# Editing an antibody Fv against an Emticicia F5/8 type C domain protein

The target is an F5/8 type C domain-containing protein from an unclassified Emticicia, possibly just one domain of it. The site is a patch of strands and adjoining loops that mixes aromatic, small polar and basic side chains.

Target sequence: MKKLLTTITFLVISIGAMAQAKLKPTPTTGLLTNASYAYASVYAPIKSTGFSPTAVTIQLNLAKGTGTPAGYASIQGSVDGISYEKIGTDSVAISNTTTQLKIWKLTTHAYPWYRVRLIGSGTQSTAFNAWIHVN

Starting Fv: VH: QVQLQQSGAELVKPGASVKISCKASGYTFTDYNINWVKQRPGKGLEWIGQIYPYDGKTNYNGKFKGKATLTADKSSSTAYMQFSSLTSEDSAVYFCARMINGKSFGLDYWGQGTTLTVSS VL: DIQMTQTTSSLSASLGDRVSISCRASQDIDKMLNWYQQKPDGTVKLLIHYADKLQSGVPSRFSGSGFGTDYSLTITNLEQEDIATYFCQQYYDLPWTFGAGTKLEIK

Predicted starting complex, target first:
């Protein structure tokens, strides 16, 4: 059952069951480095049978590998999966800490595509992982 | 007092190569990226690329990939930009600049510029 | 590539004036914008980073503002030393790009 939900991470659950999916990293290493741009992306379209999900939660975990991590992270949405715009004004500065957690809670599910956009500065090898949950 | 001292003006023929130096002082050279910027009269500023002296990693503007090569020598605290196959379009002032090591990529200290003239 | 547009190529003002220099991005750049001053002798100085953060050592008469696609640099109490060309630059995405510059002259 969990593997089925993971396999269909981009589908709306019509019976009210919660859907969770891990976002796909770019680069595939899932590592944020100095002067680099990284992403974690997902296709999460909605199919409704009279009830639509009204909330989206996106979680970002950062785990320091080396150096002194710095940079920014924000979430973006897109209709076509190519042109993205920032969702809201809530961003996180990347901290020089062993781990860091950010959760974005959205009151609407407005896009079929979501991503976390990360900009790395300072010497680092920071593991980034992100998840989406659609209610 | 952070300082970036660039090598002197260059006059070269089309098809030649040139190597411009940027010597850093007053800070830990390996802690900051060095960026290179081209300025032609009336054309504004163009970002060429950057190098991280710590590990030699580079990023290039695709327009300059294959044209410019960025290197750094940690022992002399010097960054280099080498151009190949020069044309008159490469005549410009070239700057090196240090990038802020923080949440922005501001270029906080600039060299004095190196004038390159490519004449046929 | 993200195009940065400074529609005013030159600007004349008097000592003591307030002036604003505009910069427009071809897409939302999320305040990832810097402002530079290039003096007539060619020396370049960072004034503002992240749209509105004043660089250390820059006089407080300089300020930046904006969000989305529209940004501005404001100079108050214009001084003779402010004769320069002012460039905006985005770092939202590679390649990093600059505006064409706005030359400020004192009349």
């Amino acid at each position: 059952m969990k593997k089925l939900l993971t396999t269909i991470t981009f589908l709306v659950i019509s019976i009210g069951a919660m859907a969770q999916a891990k976002l796909k990293p770019t680069p595939t290493t899932g590592l944020l480095t100095n002067a680099s741009y990284a992403y974690a992306s997902v296709y999460a379209p909605i199919k409704s049978t009279g009830f639509s999900p009204t909330a989206v939660t996106i979680q970002l975990n950062l785990a320091k590998g080396t150096g002194t991590p710095a940079g920014y992270a924000s979430i973006q949405g897109s209709v076509d999966g190519i042109s993205y715009e920032k969702i809201g004004t809530d961003s996180v500065a990347i901290s020089n800490t062993t781990t860091q957690l950010k959760i974005w809670k959205l009151t609407t599910h407005a896009y079929p595509w979501y991503r976390v956009r990360l900009i790395g500065s300072g010497t680092q090898s920071t593991a980034f992982n992100a998840w989406i949950h659609v209610n | 007092q952070v300082q970036l001292q660039q090598s002197g003006a260059e006059l070269v023929k089309p098809g030649a190569s040139v190597k411009i130096s940027c010597k850093a002082s007053g800070y830990t050279f390996t802690d900051y990226n060095i960026n290179w910027v081209k300025q032609r009269p009336g054309k504004g500023l163009e970002w060429i690329g950057q190098i991280y002296p710590y590990d030699g990693k580079t990023n290039y503007n695709g327009k300059f990939k294959g044209k410019a090569t960025l290197t750094a020598d940690k022992s002399s605290s010097t960054a280099y930009m080498q151009f190949s196959s020069l044309t008159s379009e490469d005549s410009a002032v070239y700057f090196c600049a240090r990038m802020i090591n923080g949440k922005s990529f501001g270029l906080d200290y600039w060299g004095q510029g190196t004038t390159l003239t490519v004449s046929s | 590539d993200i195009q940065m547009t400074q529609t005013t190529s030159s600007l004349s003002a008097s000592l003591g004036d307030r002036v604003s220099i505009s910069c427009r991005a071809s897409q939302d750049i999320d305040k990832m914008l810097n402002w530079y001053q290039q003096k007539p002798d060619g020396t370049v100085k960072l004034l503002i980073h992240y749209a509105d953060k004043l660089q250390s050592g820059v006089p407080s008469r300089f300020s930046g503002s904006g969000f989305g696609t529209d940004y501005s640099l404001t100079i108050t109490n214009l001084e003779q030393e402010d004769i320069a060309t002012y460039f905006c630059q985005q770092y939202y995405d590679l390649p990093w790009t600059f505006g064409a510059g706005t030359k400020l002259e004192i009349k």

Numbering runs sequentially along each chain, without an antibody scheme. Binder residues carry VH or VL, and all others are the target's. Nothing here is measured: structures and binding outcomes alike are computational predictions.

At the start, CDR-H3 lies against Ala35, Tyr37, Tyr72 and the stretch from Ile119 to Gly122, while the other VH loops reach Thr33, Asn34 and Thr123. VL meets Tyr37, Tyr72, Gln76, Lys86, Arg117 and Ile119. Each step edits the incumbent, the best design so far.

## Step 1: VH p.Tyr52Asn + VH p.Phe105Ile

Against the incumbent, VH p.Tyr52Asn + VH p.Phe105Ile roughly ties on predicted affinity and is not kept. In CDR-H2, asparagine gives up the tyrosine's contacts with Asn34 and Thr123. In CDR-H3, phenylalanine spans Ala35, Tyr37, Ile119, Gly120 and Ser121, whereas isoleucine reaches only Ser121. Other contacts with Asn34 and Tyr72 go too, but new hydrogen bonds may compensate: VH Asn101 to Thr123, VH Gly102 to Gly122, and VL Asp30 to Ser91.

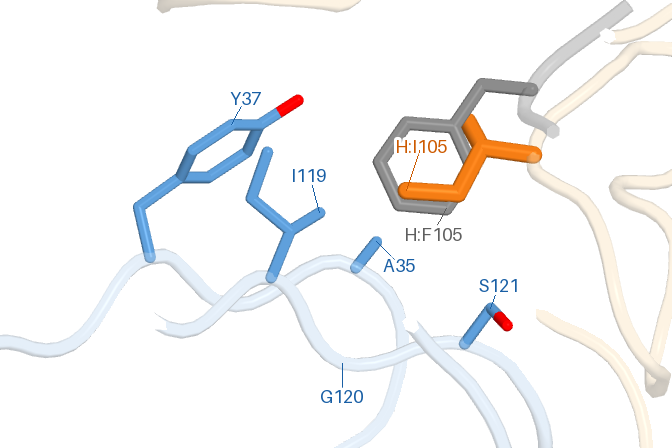
VH p.Phe105Ile beside Ala35, Tyr37, Ile119 and Ser121, with the old side chain gray, the new one orange and target residues blue. Dashes in these pictures mark polar contacts in a single prediction; the text goes by what most predictions agree on, which may be fewer bonds.

## Step 2: VL p.Met32Thr

With VL p.Met32Thr, the modelled grip is looser than before, so the incumbent stays. This CDR-L1 methionine rests against Ile119, which threonine only grazes. The shorter side chain probably sacrifices useful contact without offering anything in return.

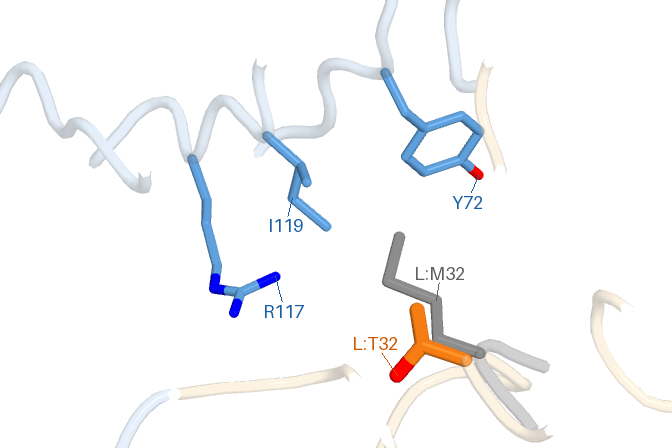
VL p.Met32Thr with Tyr72, Arg117 and Ile119.

## Step 3: VL p.Asp30Phe + VL p.Asp93Glu

VL p.Asp30Phe + VL p.Asp93Glu is expected to bind far more loosely than the incumbent and is dropped. VL Asp30 in CDR-L1 forms a salt bridge with Lys86, while VL Asp93 in CDR-L3 merely brushes Tyr37, Tyr39 and Arg117. Phenylalanine cannot make that charge pair, but the variant has no reliable placement on the target, and the two edits' effects cannot be separated.

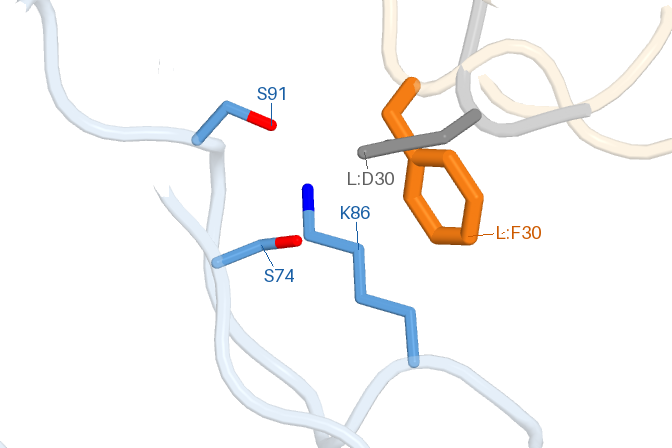
VL p.Asp30Phe with Ser74, Lys86 and Ser91.

## Step 4: VH p.Lys57Trp

VH p.Lys57Trp loses heavily to the incumbent on predicted affinity. The CDR-H2 lysine hydrogen-bonds to Thr33, whereas tryptophan only skims Thr33, Asn34 and Ala35. The bond from VH Tyr52 to Thr123 also disappears. A rigid indole seems a poor substitute for a flexible donor at this polar edge.

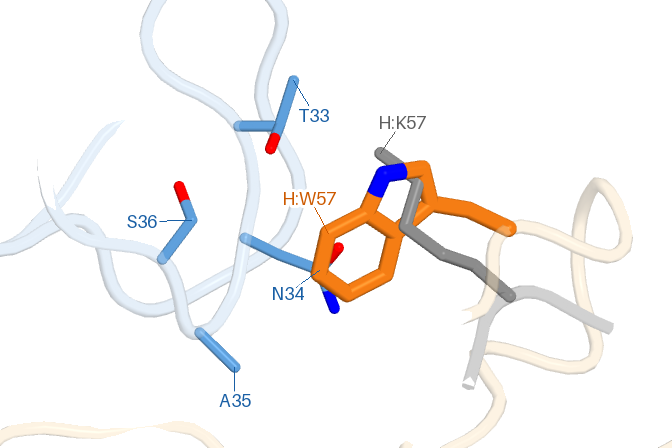
VH p.Lys57Trp with Thr33, Asn34, Ala35 and Ser36.

## Step 5: VL p.Asp30Gly + VL p.Tyr50Arg

The computed grip of VL p.Asp30Gly + VL p.Tyr50Arg is far looser than before, and neither edit is kept. The pair removes both the carboxylate facing Lys86 and the CDR-L2 ring lying against Tyr72. It also makes VL more positive near a basic patch. Any of these could matter, but the pose is too uncertain to show new contacts.

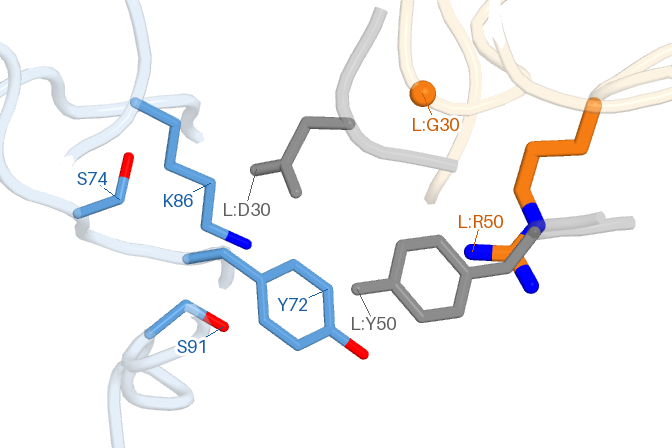
VL p.Asp30Gly + VL p.Tyr50Arg with Tyr72, Ser74, Lys86 and Ser91.

## Step 6: VL p.Asp93Val

VL p.Asp93Val is predicted to bind more tightly than the incumbent and replaces it. Valine, like aspartate, makes only glancing contact with Tyr37, Tyr39 and Arg117, and VH Phe105 loses its packing against Gly120. The contacts do not explain this gain.

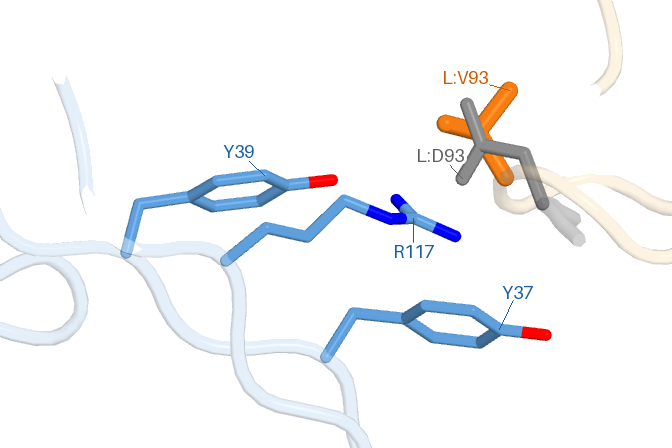
VL p.Asp93Val with Tyr37, Tyr39 and Arg117.

## Step 7: VL p.Asp30Tyr

Against the incumbent, VL p.Asp30Tyr loses by a wide margin on computed affinity. The aspartate now sits against Lys86 without a salt bridge, and the tyrosine variant cannot be placed with confidence. This time the loss belongs to VL position 30 alone. A small acidic side chain near Lys86 may be what matters, which would also fit the phenylalanine and glycine variants.

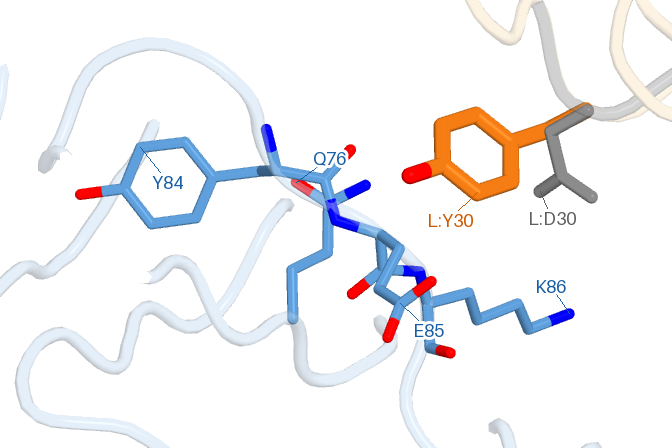
VL p.Asp30Tyr laid onto the earlier design's pose, with Gln76, Tyr84, Glu85 and Lys86.

## Step 8: VL p.Met32Glu + VL p.Leu94Phe

With VL p.Met32Glu + VL p.Leu94Phe, the predicted grip is tighter than before, and both edits carry forward. Glutamate trades methionine's Ile119 contact for a salt bridge to Arg117, plus packing and a hydrogen bond with Tyr72. In CDR-L3, phenylalanine lies against Tyr37 as leucine does. The new polar contacts are an attractive explanation, but aromatic packing could also contribute, and neither edit is tested alone.

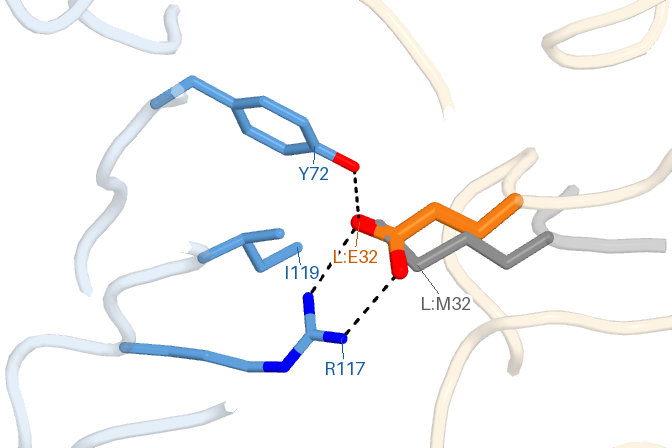
VL p.Met32Glu with Tyr72, Arg117 and Ile119.

## Step 9: VH p.Tyr52Phe

VH p.Tyr52Phe is expected to bind about as well as the incumbent, which stays. Hydrogen bonds to Thr123, including one to its backbone, vanish while the ring still meets Asn34 and Thr123. The hydroxyl apparently adds little, perhaps because water is an equally good partner.

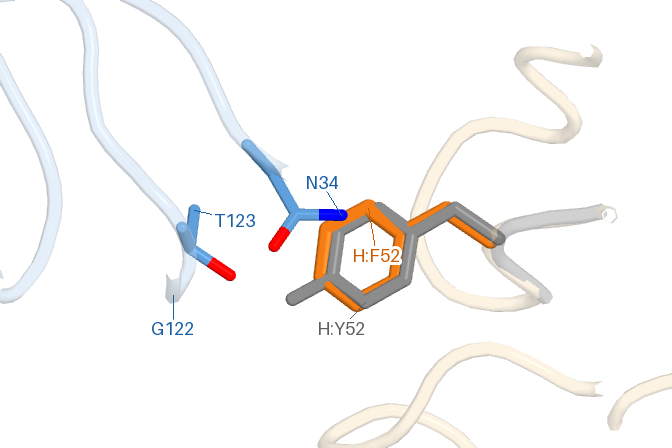
VH p.Tyr52Phe with Asn34, Gly122 and Thr123.

## Step 10: VH p.Lys103Pro

VH p.Lys103Pro wins on predicted affinity and becomes the incumbent. By now the CDR-H3 lysine hardly reaches Tyr72 and Ser121, whereas proline nestles against both and against Gly71. Closer packing, and possibly a stiffer loop, seem to outweigh the lost hydrogen bond from the VH Gly102 backbone to Ser121.

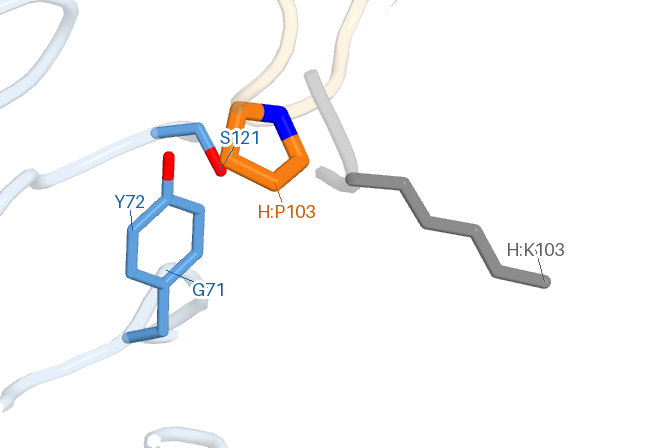
VH p.Lys103Pro with Gly71, Tyr72 and Ser121.

## Step 11: VL p.Phe94Arg

The modelled grip of VL p.Phe94Arg is about the same as before, so phenylalanine stays. Arginine preserves the packing against Tyr37 and adds a hydrogen bond to the Ala35 backbone. The cost of partly burying a charge may cancel that bond's benefit.

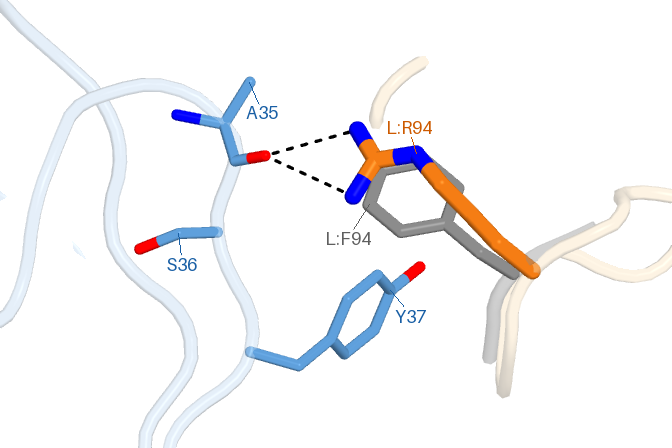
VL p.Phe94Arg with Ala35, Ser36 and Tyr37.

## Step 12: VH p.Met99Leu

VH p.Met99Leu is predicted to bind more loosely than the incumbent and is set aside. Both side chains make only marginal contact with Ala35, and VH Gln50 even gains a hydrogen bond to that residue's backbone. The contacts leave the loss unexplained, though a branched residue might fit less well within CDR-H3.

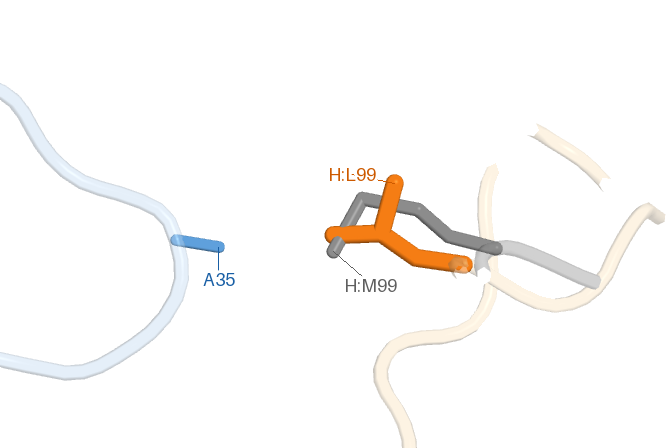
VH p.Met99Leu with Ala35.

## Step 13: VL p.Asp28Gln

Against the incumbent, VL p.Asp28Gln roughly ties on computed affinity and is not kept. The CDR-L1 aspartate just brushes Glu85, while the longer glutamine hydrogen-bonds to the Tyr84 backbone. A bond at the rim probably earns little once a flexible side chain has to hold still.

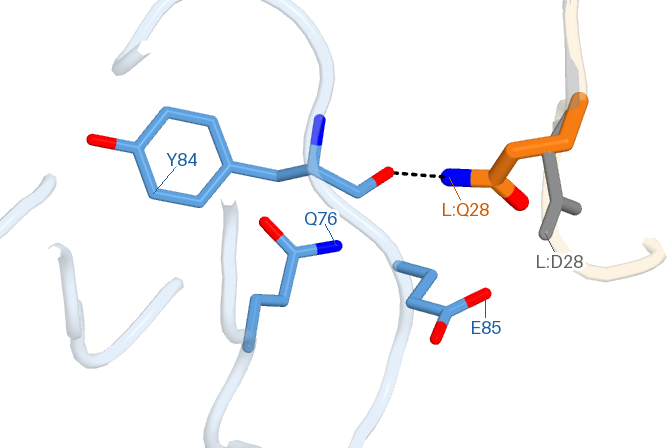
VL p.Asp28Gln with Gln76, Tyr84 and Glu85.

## Step 14: VL p.Tyr91Ile

With VL p.Tyr91Ile, the predicted grip is looser than before, and tyrosine stays. This CDR-L3 position bonds to Tyr37 through its backbone in both designs, and VH Phe105 regains contact with Gly120. Neither observation accounts for the loss, so the ring may instead help support the surrounding loops.

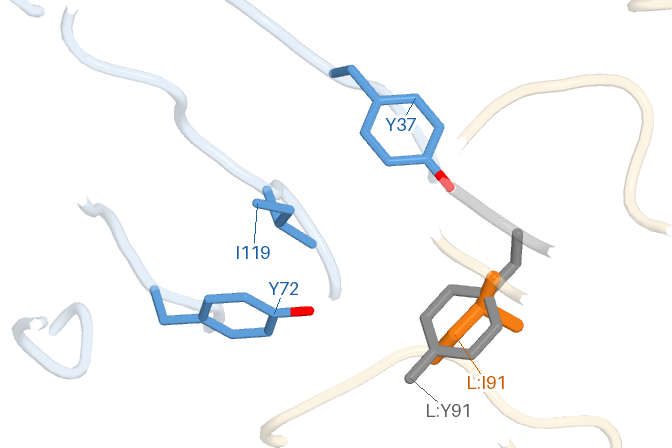
VL p.Tyr91Ile with Tyr37, Tyr72 and Ile119.

## The resulting design

The best design carries VH p.Lys103Pro + VL p.Met32Glu + VL p.Asp93Val + VL p.Leu94Phe. It is predicted to bind far better than the starting Fv, with a confidently modelled interface.

Final Fv: VH: QVQLQQSGAELVKPGASVKISCKASGYTFTDYNINWVKQRPGKGLEWIGQIYPYDGKTNYNGKFKGKATLTADKSSSTAYMQFSSLTSEDSAVYFCARMINGPSFGLDYWGQGTTLTVSS VL: DIQMTQTTSSLSASLGDRVSISCRASQDIDKELNWYQQKPDGTVKLLIHYADKLQSGVPSRFSGSGFGTDYSLTITNLEQEDIATYFCQQYYVFPWTFGAGTKLEIK

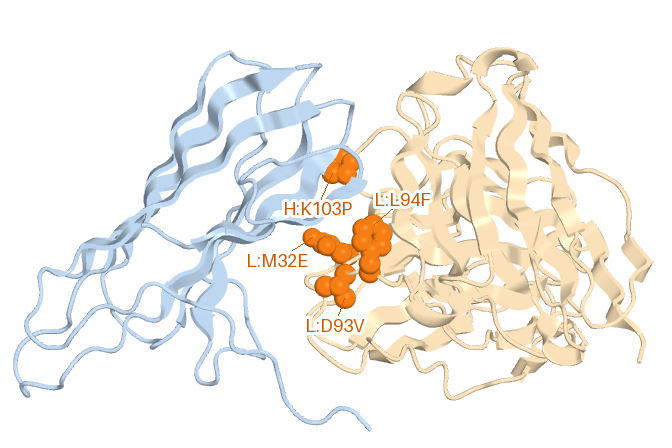
The whole final complex, with the target pale blue, the binder pale orange and side chains that differ from the start as orange spheres.

## What this target wants

The predictions favor nonpolar packing across the strands, supported by well-placed polar groups. VH Pro103 fits against Gly71, Tyr72 and Ser121, while VH Phe105 covers Ala35, Tyr37 and Ile119. Tyr37 also hydrogen-bonds with VL Trp96 and the VL Tyr91 backbone, and VL Tyr92 engages Gln76 and Arg117.

Opposite the basic residues, they favor acids: VL Asp30 by Lys86 and VL Glu32 by Arg117, the latter introduced together with VL Phe94 on Tyr37. Acidity is not a general benefit, since valine outperforms aspartate at VL 93. There is some latitude, as VL 94 accepts arginine, VL 28 glutamine and VH 52 phenylalanine.

The predictions argue against replacing VL Asp30, and against threonine at VL 32, tryptophan at VH 57, leucine at VH 99 and isoleucine at VL 91. The last two suggest that a side chain can matter even when it makes little direct contact with the target.